Mutating a Minibinder Against Phosphinothricin N-Acetyltransferase

The binder covers a mostly helical surface of phosphinothricin N-acetyltransferase from Actinomycetes, where aromatic and aliphatic side chains lie among charged ones. All structures and changes in binding described here are computed, not measured in the laboratory.

Target sequence: MPDIAVRPAWPDDLPQIASIYDHYVRSTTVTLEETPPDRAGWSKRYWSLAERGLPFFVAELNGRVAGYAYCAPWKTRSAYRYCVEESIYLAPWATGRRIGGVLLDRTLEECARIGMREVIAVLTMAPDVVDSNSFRLHRSRGFDVAGRLSGVGVKHGTTVDTVIMQRTLSEGFDTNRAESIDRPRVHA

Starting binder, 66 residues: MTDEEAVKKIFEKSRENPGEPFSIEGGAKLVYSDGLSDEEAVKKFYKILKRLFPDRSRDLLEKYKK

The two are predicted to dock like this:
């Protein structure tokens, strides 16, 4: 009986979050990070996002962290302030239980609430591979492929591509609102 | 003791025992940076806690008020 609860991540979730990410860093090519962050690195990541008011969620199943998702700035230059990159990872024991969809939906909802316009997903895929569980998940949530960077990564002796997917959260703009003042998201 | 005084205790503990990176004390140190005065850093961290963890931050700060 799945009892999935999605909630904000707390600092005491970080050991389980780190354990999930450590698996993917050490055992897969789905992240191009080759050394998992240590405890201080995870704390810095967590609090940097908290300081910026960016979402960081966990999915809890039967009292365990089954997965996490967060958003970080796409780029640090201020012109990118309405664009975030999301990251989502599931514990290996929790894959195939629709948890990824619930986490991503909650994350996108929060991004919209805080005024983000664009969400980027960066996927690692082997050359000539055009499909994966992550790709299907993101496609099902309205992400479209924005580009494919061939051969840009190497991990575990394997050359990999980066597939950039993008979801626009603001869909209400049209030319019939031309007399409306566009609300600039840049400060003077 | 006020909430801001409890946050100040968190910063003081962070300086004395920075040890646990997954702790609130570790978080206080990381948010405190970039030339802020102690008073500014306390207010900044308190705002972060209230905004992101409104219910949990109340319980947490009550622990430091004891």
């Amino acid at each position: 009986m799945p009892d999935i609860a999605v909630r904000p991540a707390w600092p005491d979730d970080l050991p389980q979050i780190a354990s999930i990410y450590d698996h993917y860093v050490r055992s897969t090519t789905v992240t191009l990070e080759e050394t998992p962050p240590d405890r201080a690195g995870w704390s810095k990541r967590y609090w940097s996002l908290a300081e910026r008011g960016l979402p960081f969620f966990v999915a809890e199943l039967n009292g365990r962290v089954a997965g996490y998702a967060y958003c970080a700035p796409w780029k640090t230059r201020s012109a990118y302030r309405y664009c975030v990159e999301e990251s989502i990872y599931l514990a290996p024991w929790a894959t195939g239980r629709r948890i990824g969809g619930v986490l991503l939906d909650r994350t996108l909802e929060e991004c919209a609430r805080i005024g983000m316009r664009e969400v980027i997903a960066v996927l690692t895929m082997a050359p000539d591979v055009v499909d994966s569980n992550s790709f299907r998940l993101h496609r099902s949530r309205g992400f479209d492929v924005a580009g494919r960077l061939s051969g840009v990564g190497v991990k575990h002796g394997t050359t990999v591509d980066t597939v950039i997917m993008q979801r626009t959260l603001s869909e209400g703009f049209d030319t019939n609102r031309a007399e409306s003042i566009d609300r600039p998201r840049v400060h003077a | 003791m006020t909430d801001e005084e409890a946050v100040k205790k968190i910063f003081e503990k962070s300086r004395e025992n920075p040890g646990e990176p997954f702790s609130i004390e570790g978080g206080a140190k990381l948010v405190y940076s970039d030339g802020l005065s102690d008073e500014e850093a306390v207010k900044k961290f308190y705002k972060i806690l209230k905004r992101l963890f409104p219910d949990r931050s109340r319980d947490l700060l009550e622990k430091y008020k004891k």

The site comprises two stretches of the target, roughly Arg7 to Ala18 and Arg39 to Gly53. Every mutation is made in the binder. Each design is built on and compared with the best one so far, called the template, which at first is the starting binder.

Design 1. F22R/L30D replaces Phe22, a loop residue lying against the target's Leu14, Pro15, Arg39 and Trp42, and Leu30, which reaches from helix 2 to the target's Ser43, Lys44 and Trp47. The variant is predicted to bind less well and is set aside. No reliable binding pose emerges. Placing charges on two largely nonpolar contacts is plausibly costly, although their effects cannot be separated.

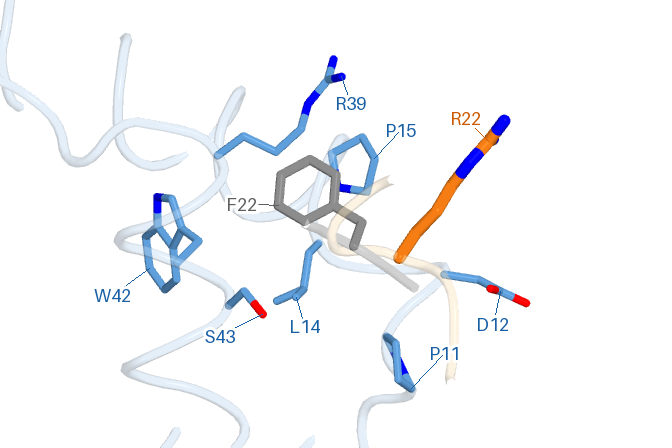
F22R near the target's Leu14, Pro15, Arg39 and Trp42, with the old side chain gray, the new one orange and target residues blue. Here and below, any dashes link polar atoms that lie close in one sampled model; the discussion ignores those that don't recur across predictions.

Design 2. L52V/R56F changes Leu52 in helix 3, which touches the target's Ala50, and Arg56 in helix 4, which rests on the target's Trp10 and forms a salt bridge with its Asp12. The modelled interaction keeps about the strength of the template, which is retained. The pose is uncertain, so the contacts cannot explain why these changes are tolerated.

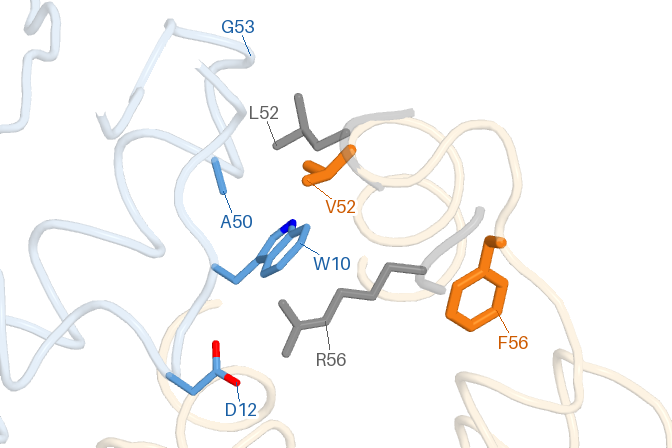
L52V/R56F overlaid on the template's pose, with the target's Trp10, Asp12 and Ala50.

Design 3. F22L/I24R removes the Phe22 ring from the target's patch around Trp42 and alters Ile24 in helix 2, which contacts the target's Pro11 and Trp47. The computed verdict is a loss, and the pair is dropped. The binder cannot be placed with confidence. Leucine may fill the patch less completely, or arginine may be ill suited to nonpolar neighbors.

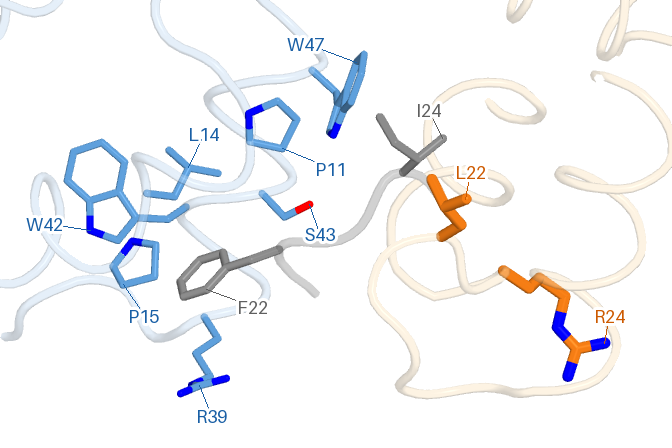
F22L/I24R overlaid on the template's pose, with the target's Pro11, Leu14, Trp42 and Trp47.

Design 4. R56Y alone changes the arginine that meets the target's Trp10 and Asp12. Predicted affinity stands about level with that of the template, which stays in place. The pose is unresolved. Since neither tyrosine nor phenylalanine can form a salt bridge, this one appears dispensable in the starting binder, at least when a large side chain remains.

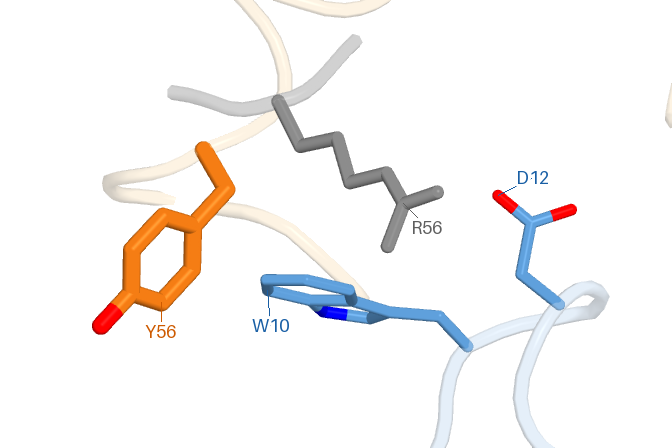
R56Y beside the target's Trp10 and Asp12.

Design 5. P21Q/K44Y replaces the loop residue Pro21, which touches the target's Arg39 and hydrogen-bonds through its backbone to the target's Ser43. It also replaces the binder's Lys44, in helix 3, which forms a salt bridge with the target's Glu51. Predicted engagement with the target fades, and neither mutation is kept. No dependable pose is found. A more flexible loop or the missing charge pair could be responsible.

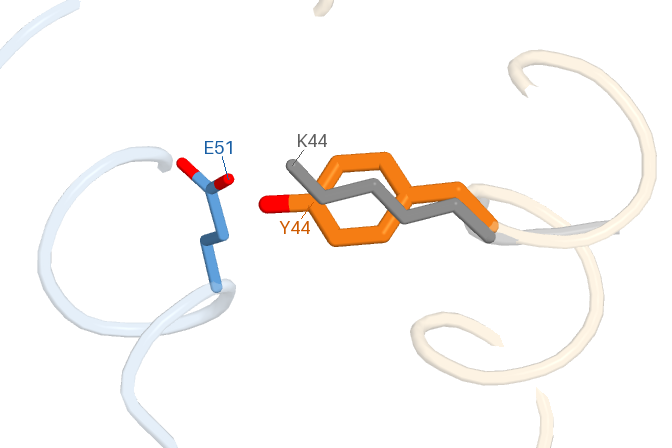
K44Y overlaid on the template's pose, next to the target's Glu51.

Design 6. I48H mutates Ile48 in helix 3, which sits against the target's Ala50 and Glu51. The variant is expected to bind worse, so isoleucine stays. Its placement on the target is unclear, but a flat, polar imidazole is probably a poor substitute for a branched hydrocarbon here.

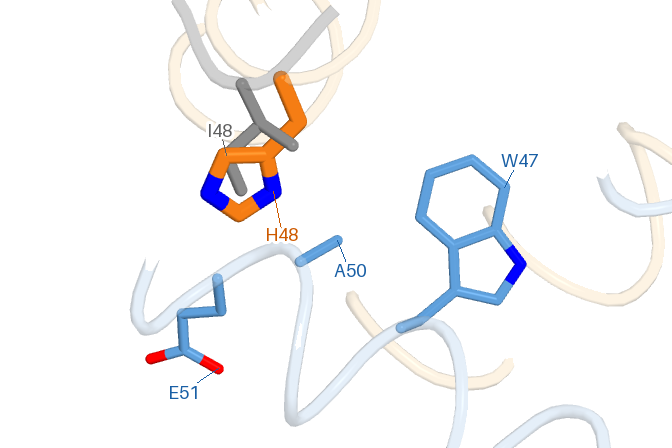
I48H with the target's Trp47, Ala50 and Glu51.

Design 7. K8E/E20D reverses the charge of Lys8 in helix 1, which has no lasting contact with the target, and shortens Glu20, a loop residue paired with the target's Arg39. The predicted interaction gains greatly in strength, and this design becomes the template. Asp20 keeps the salt bridge, while Glu8 makes no stable contact. The binder's Ile24 and Leu49 lose touch with the target's Trp47, and its Arg51 loses a hydrogen bond to the backbone of the target's Glu51. These contacts do not explain the gain. The shorter acid may hold the bridge more firmly, or Glu8 may act indirectly.

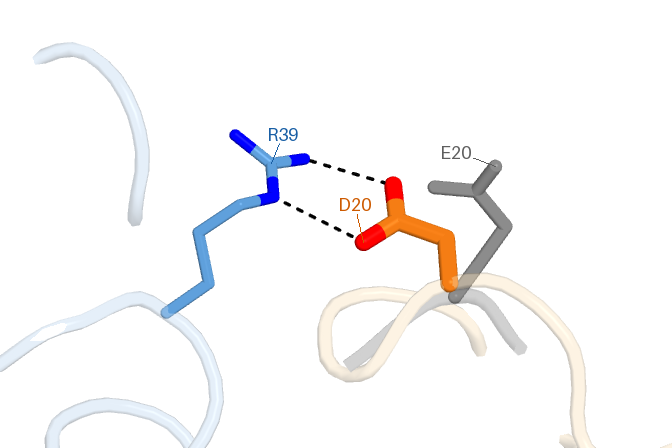
E20D and the target's Arg39.

Design 8. I48V trims one carbon from Ile48, which in this template touches the target's Trp47, Ala50 and Glu51. The prediction is a loss, and the template is unchanged. Valine reaches the same residues, and the Ile24, Leu49 and Arg51 contacts lost in design 7 return. Restoring them is evidently not enough, perhaps because valine fills its space less snugly.

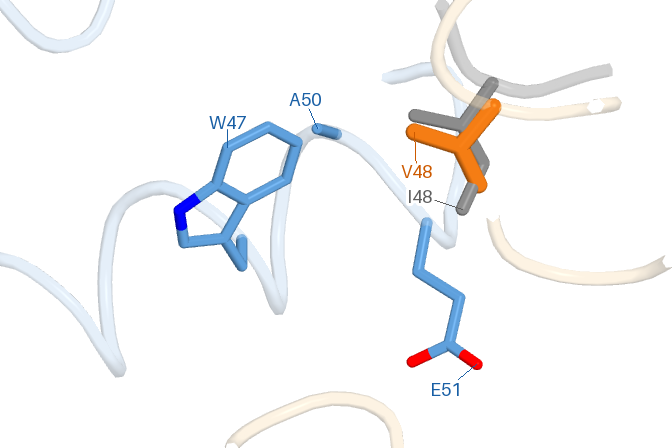
I48V against the target's Trp47, Ala50 and Glu51.

Design 9. P21D/V31A changes Pro21, now touching the target's Arg39, Ala40 and Ser43, and Val31 in helix 2, which leans on the target's Trp47. Computed affinity falls below that of the template, and both mutations are discarded. Asp21 preserves the proline's contacts, including the backbone hydrogen bond. Ala31 no longer reaches Trp47, although the binder's Ile24 regains it. The cost may lie in reduced packing at position 31 or reduced rigidity at 21.

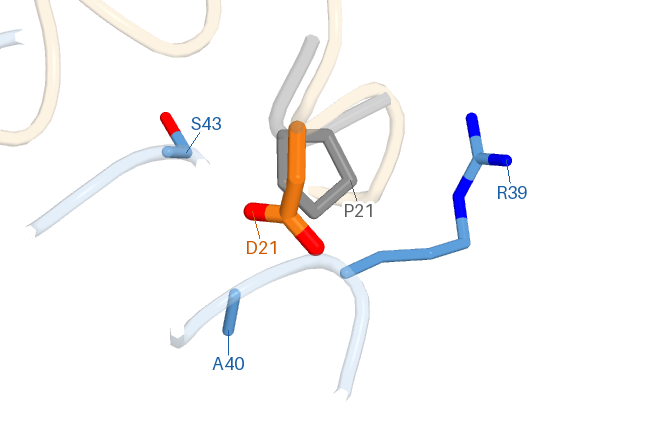
P21D with the target's Arg39, Ala40 and Ser43.

Design 10. F45I replaces Phe45 in helix 3, whose ring contacts the target's Trp47. Modelled engagement fades sharply, so phenylalanine is retained. The variant has no well-defined pose. This single mutation suggests that hydrophobicity alone is insufficient: the ring may be needed to meet the tryptophan or to support the binder's own fold.

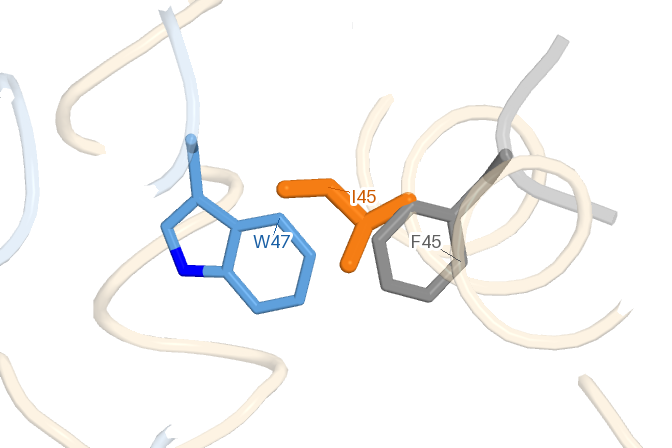
F45I beside the target's Trp47.

Design 11. F22D/L52K puts an acid in place of Phe22, on the target's Leu14, Pro15, Arg39 and Trp42, and a base in place of Leu52, on the target's Ala50. The variant is predicted to bind far worse and is rejected. No convincing pose remains. Although aspartate could in principle pair with Arg39, both charges probably pay heavily for shedding water against nonpolar surface.

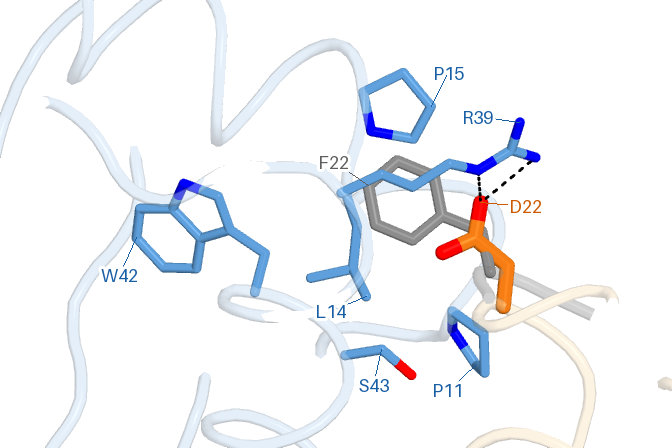
F22D among the target's Leu14, Pro15, Arg39 and Trp42.

Design 12. P21Y/G27A enlarges Pro21, beside the target's Arg39, Ala40 and Ser43, and Gly27 in helix 2, which only grazes the target's Trp47. The computed interaction loses much of its strength, and the template stands. With the pose undetermined, crowding at either position is only a conjecture. All three designs that replace Pro21 fare worse, but each carries a second mutation.

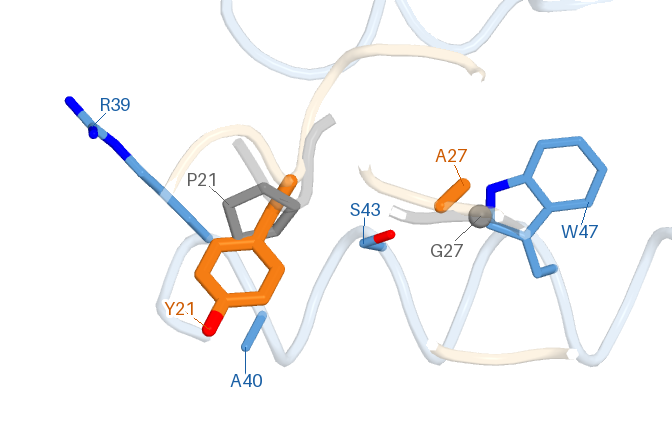
P21Y/G27A with the target's Arg39, Ala40, Ser43 and Trp47.

Design 13. K44Y/R56V changes the binder's Lys44, paired with the target's Glu51, and Arg56, which contacts the target's Trp10 and Asp12 and lies near its similarly charged Arg7. The predicted result is a large loss, and neither mutation is carried forward. No pose is established. K44Y is suspect because it also appears in design 5, whereas aromatic residues were tolerated at 56. However, valine is much smaller than those, and the template has since changed.

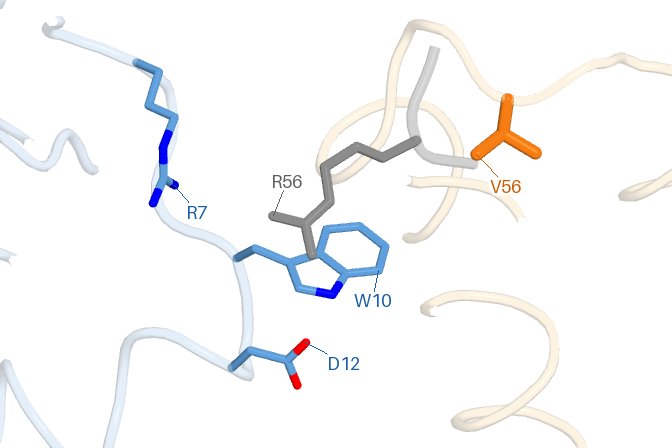
R56V overlaid on the template's pose, with the target's Arg7, Trp10 and Asp12.

Design 14. L30F introduces a ring at Leu30, which lies across the target's Ser43, Lys44 and Trp47. Predicted affinity rises above that of the template, and this design takes its place. Phe30 contacts the same residues and probably covers them more fully, a reading consistent with the loss in design 1, where this position is small and charged. The gain comes even though the binder's Val31 leaves Trp47 and its Asp34 approaches the target's Glu51, another acid.

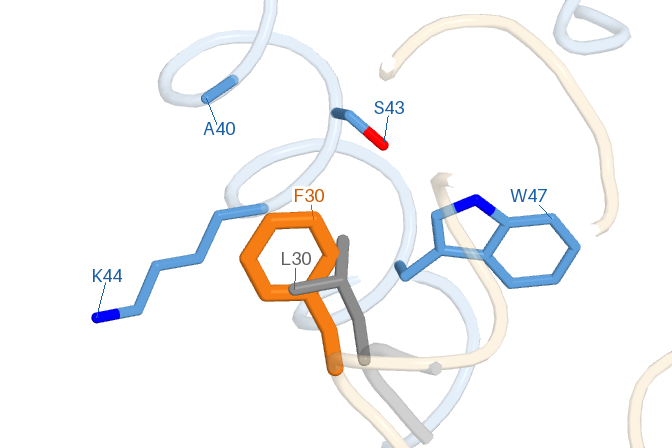
L30F over the target's Ser43, Lys44 and Trp47.

Design 15. I24L/K29E changes two residues of helix 2: Ile24, now touching the target's Trp10 and Trp47, and Lys29, which has no persistent target contact. Engagement is expected to fade markedly, so the pair is dropped. Leu24 keeps Trp47 but loses Trp10, and Glu29 still makes no lasting contact. The binder's Phe30 shifts from the target's Ser43 to its Ser48, while the binder's Arg51 recovers its hydrogen bond. Altered branching at 24 may reseat the helix, though the charge reversal could also contribute.

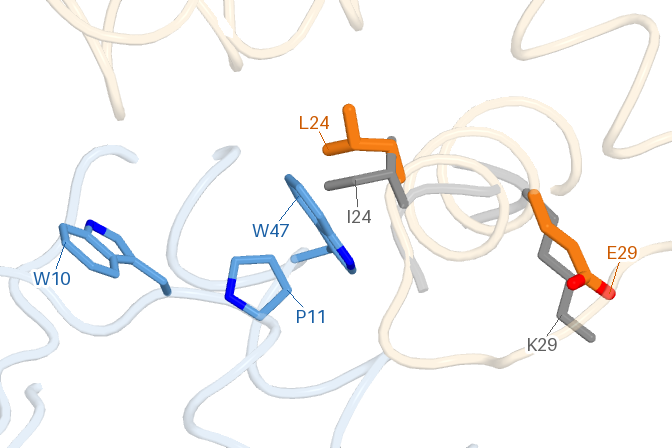
I24L/K29E with the target's Trp10, Pro11 and Trp47.

Design 16. I48M substitutes an unbranched side chain for Ile48, which contacts the target's Trp47, Ala50 and Glu51. The variant is predicted to bind more weakly and is not kept. Methionine has the same neighbors, so the contacts alone give no explanation. Because histidine and valine also fall short, the position seems to prefer both the size and the shape of isoleucine.

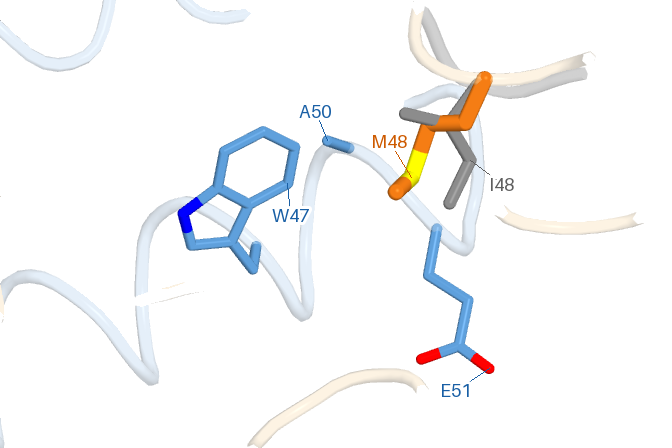
I48M next to the target's Trp47, Ala50 and Glu51.

Design 17. V31I/F53V enlarges Val31, now just brushing the target's Glu51, and shrinks Phe53, a loop residue against the target's Ala9, Trp10 and Tyr46. The modelled interaction becomes far stronger, and this design is adopted. Ile31 still only skims Glu51, and Val53 touches Trp10 alone. Elsewhere, the binder's Ile24 gains the target's Pro11, its Leu52 gains the target's Trp47, and its Arg51 hydrogen-bonds to the Glu51 backbone. Removing the ring may let neighboring residues settle closer, but neither mutation is tested alone.

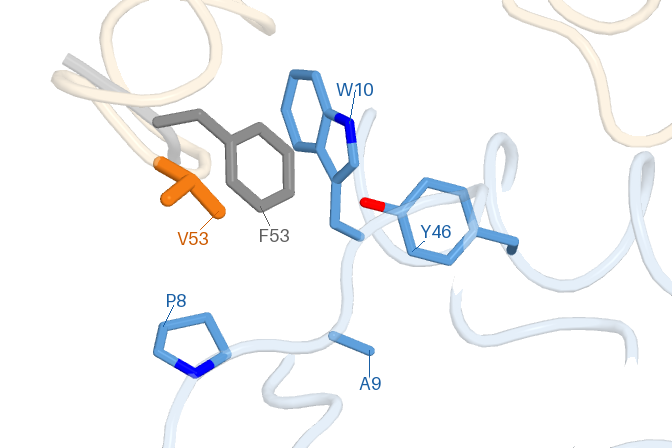
F53V with the target's Pro8, Ala9, Trp10 and Tyr46.

Design 17 is the best overall. It carries K8E/E20D/L30F/V31I/F53V and has a confidently predicted interface, with computed binding far better than that of the starting binder.

Final sequence: MTDEEAVEKIFEKSRENPGDPFSIEGGAKFIYSDGLSDEEAVKKFYKILKRLVPDRSRDLLEKYKK

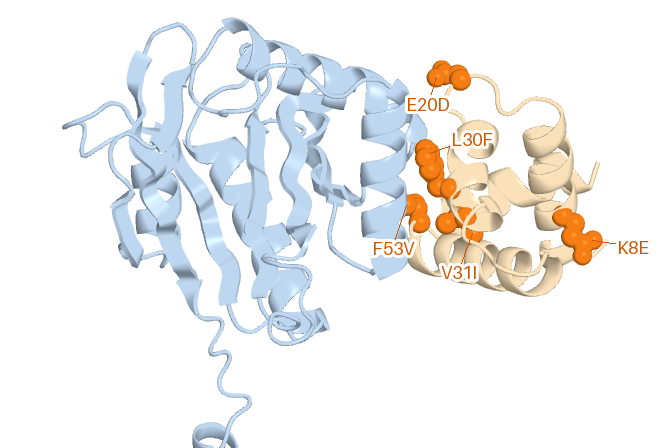
The final complex, with the target pale blue, the binder pale orange and the side chains that differ from the start as orange spheres.

The predictions favor a binder that fits nonpolar side chains closely around the target's Trp47 and Trp10. Binder positions 24, 30, 45, 48, 49 and 52 surround Trp47, and single mutations support phenylalanine at 30 and 45 and isoleucine at 48. Trp10 is covered by the binder's Ile24, Leu52, Val53, Arg56 and Leu60. Paired mutations, which are less conclusive, favor isoleucine at 24 and 31, valine at 53, and a Pro21–Phe22 loop with its ring on the target's Leu14, Pro15 and Trp42.

Around these patches, the preferred design offers Asp20 to the target's Arg39 and Lys44 to the target's Glu51. It also pairs Arg56 with the target's Asp12, although the starting binder tolerates an aromatic residue there. The predictions discourage charges at binder positions 22, 24, 30 and 52, and they warn against treating hydrophobic residues as interchangeable, since a replacement can touch the same neighbors and still weaken the modelled binding.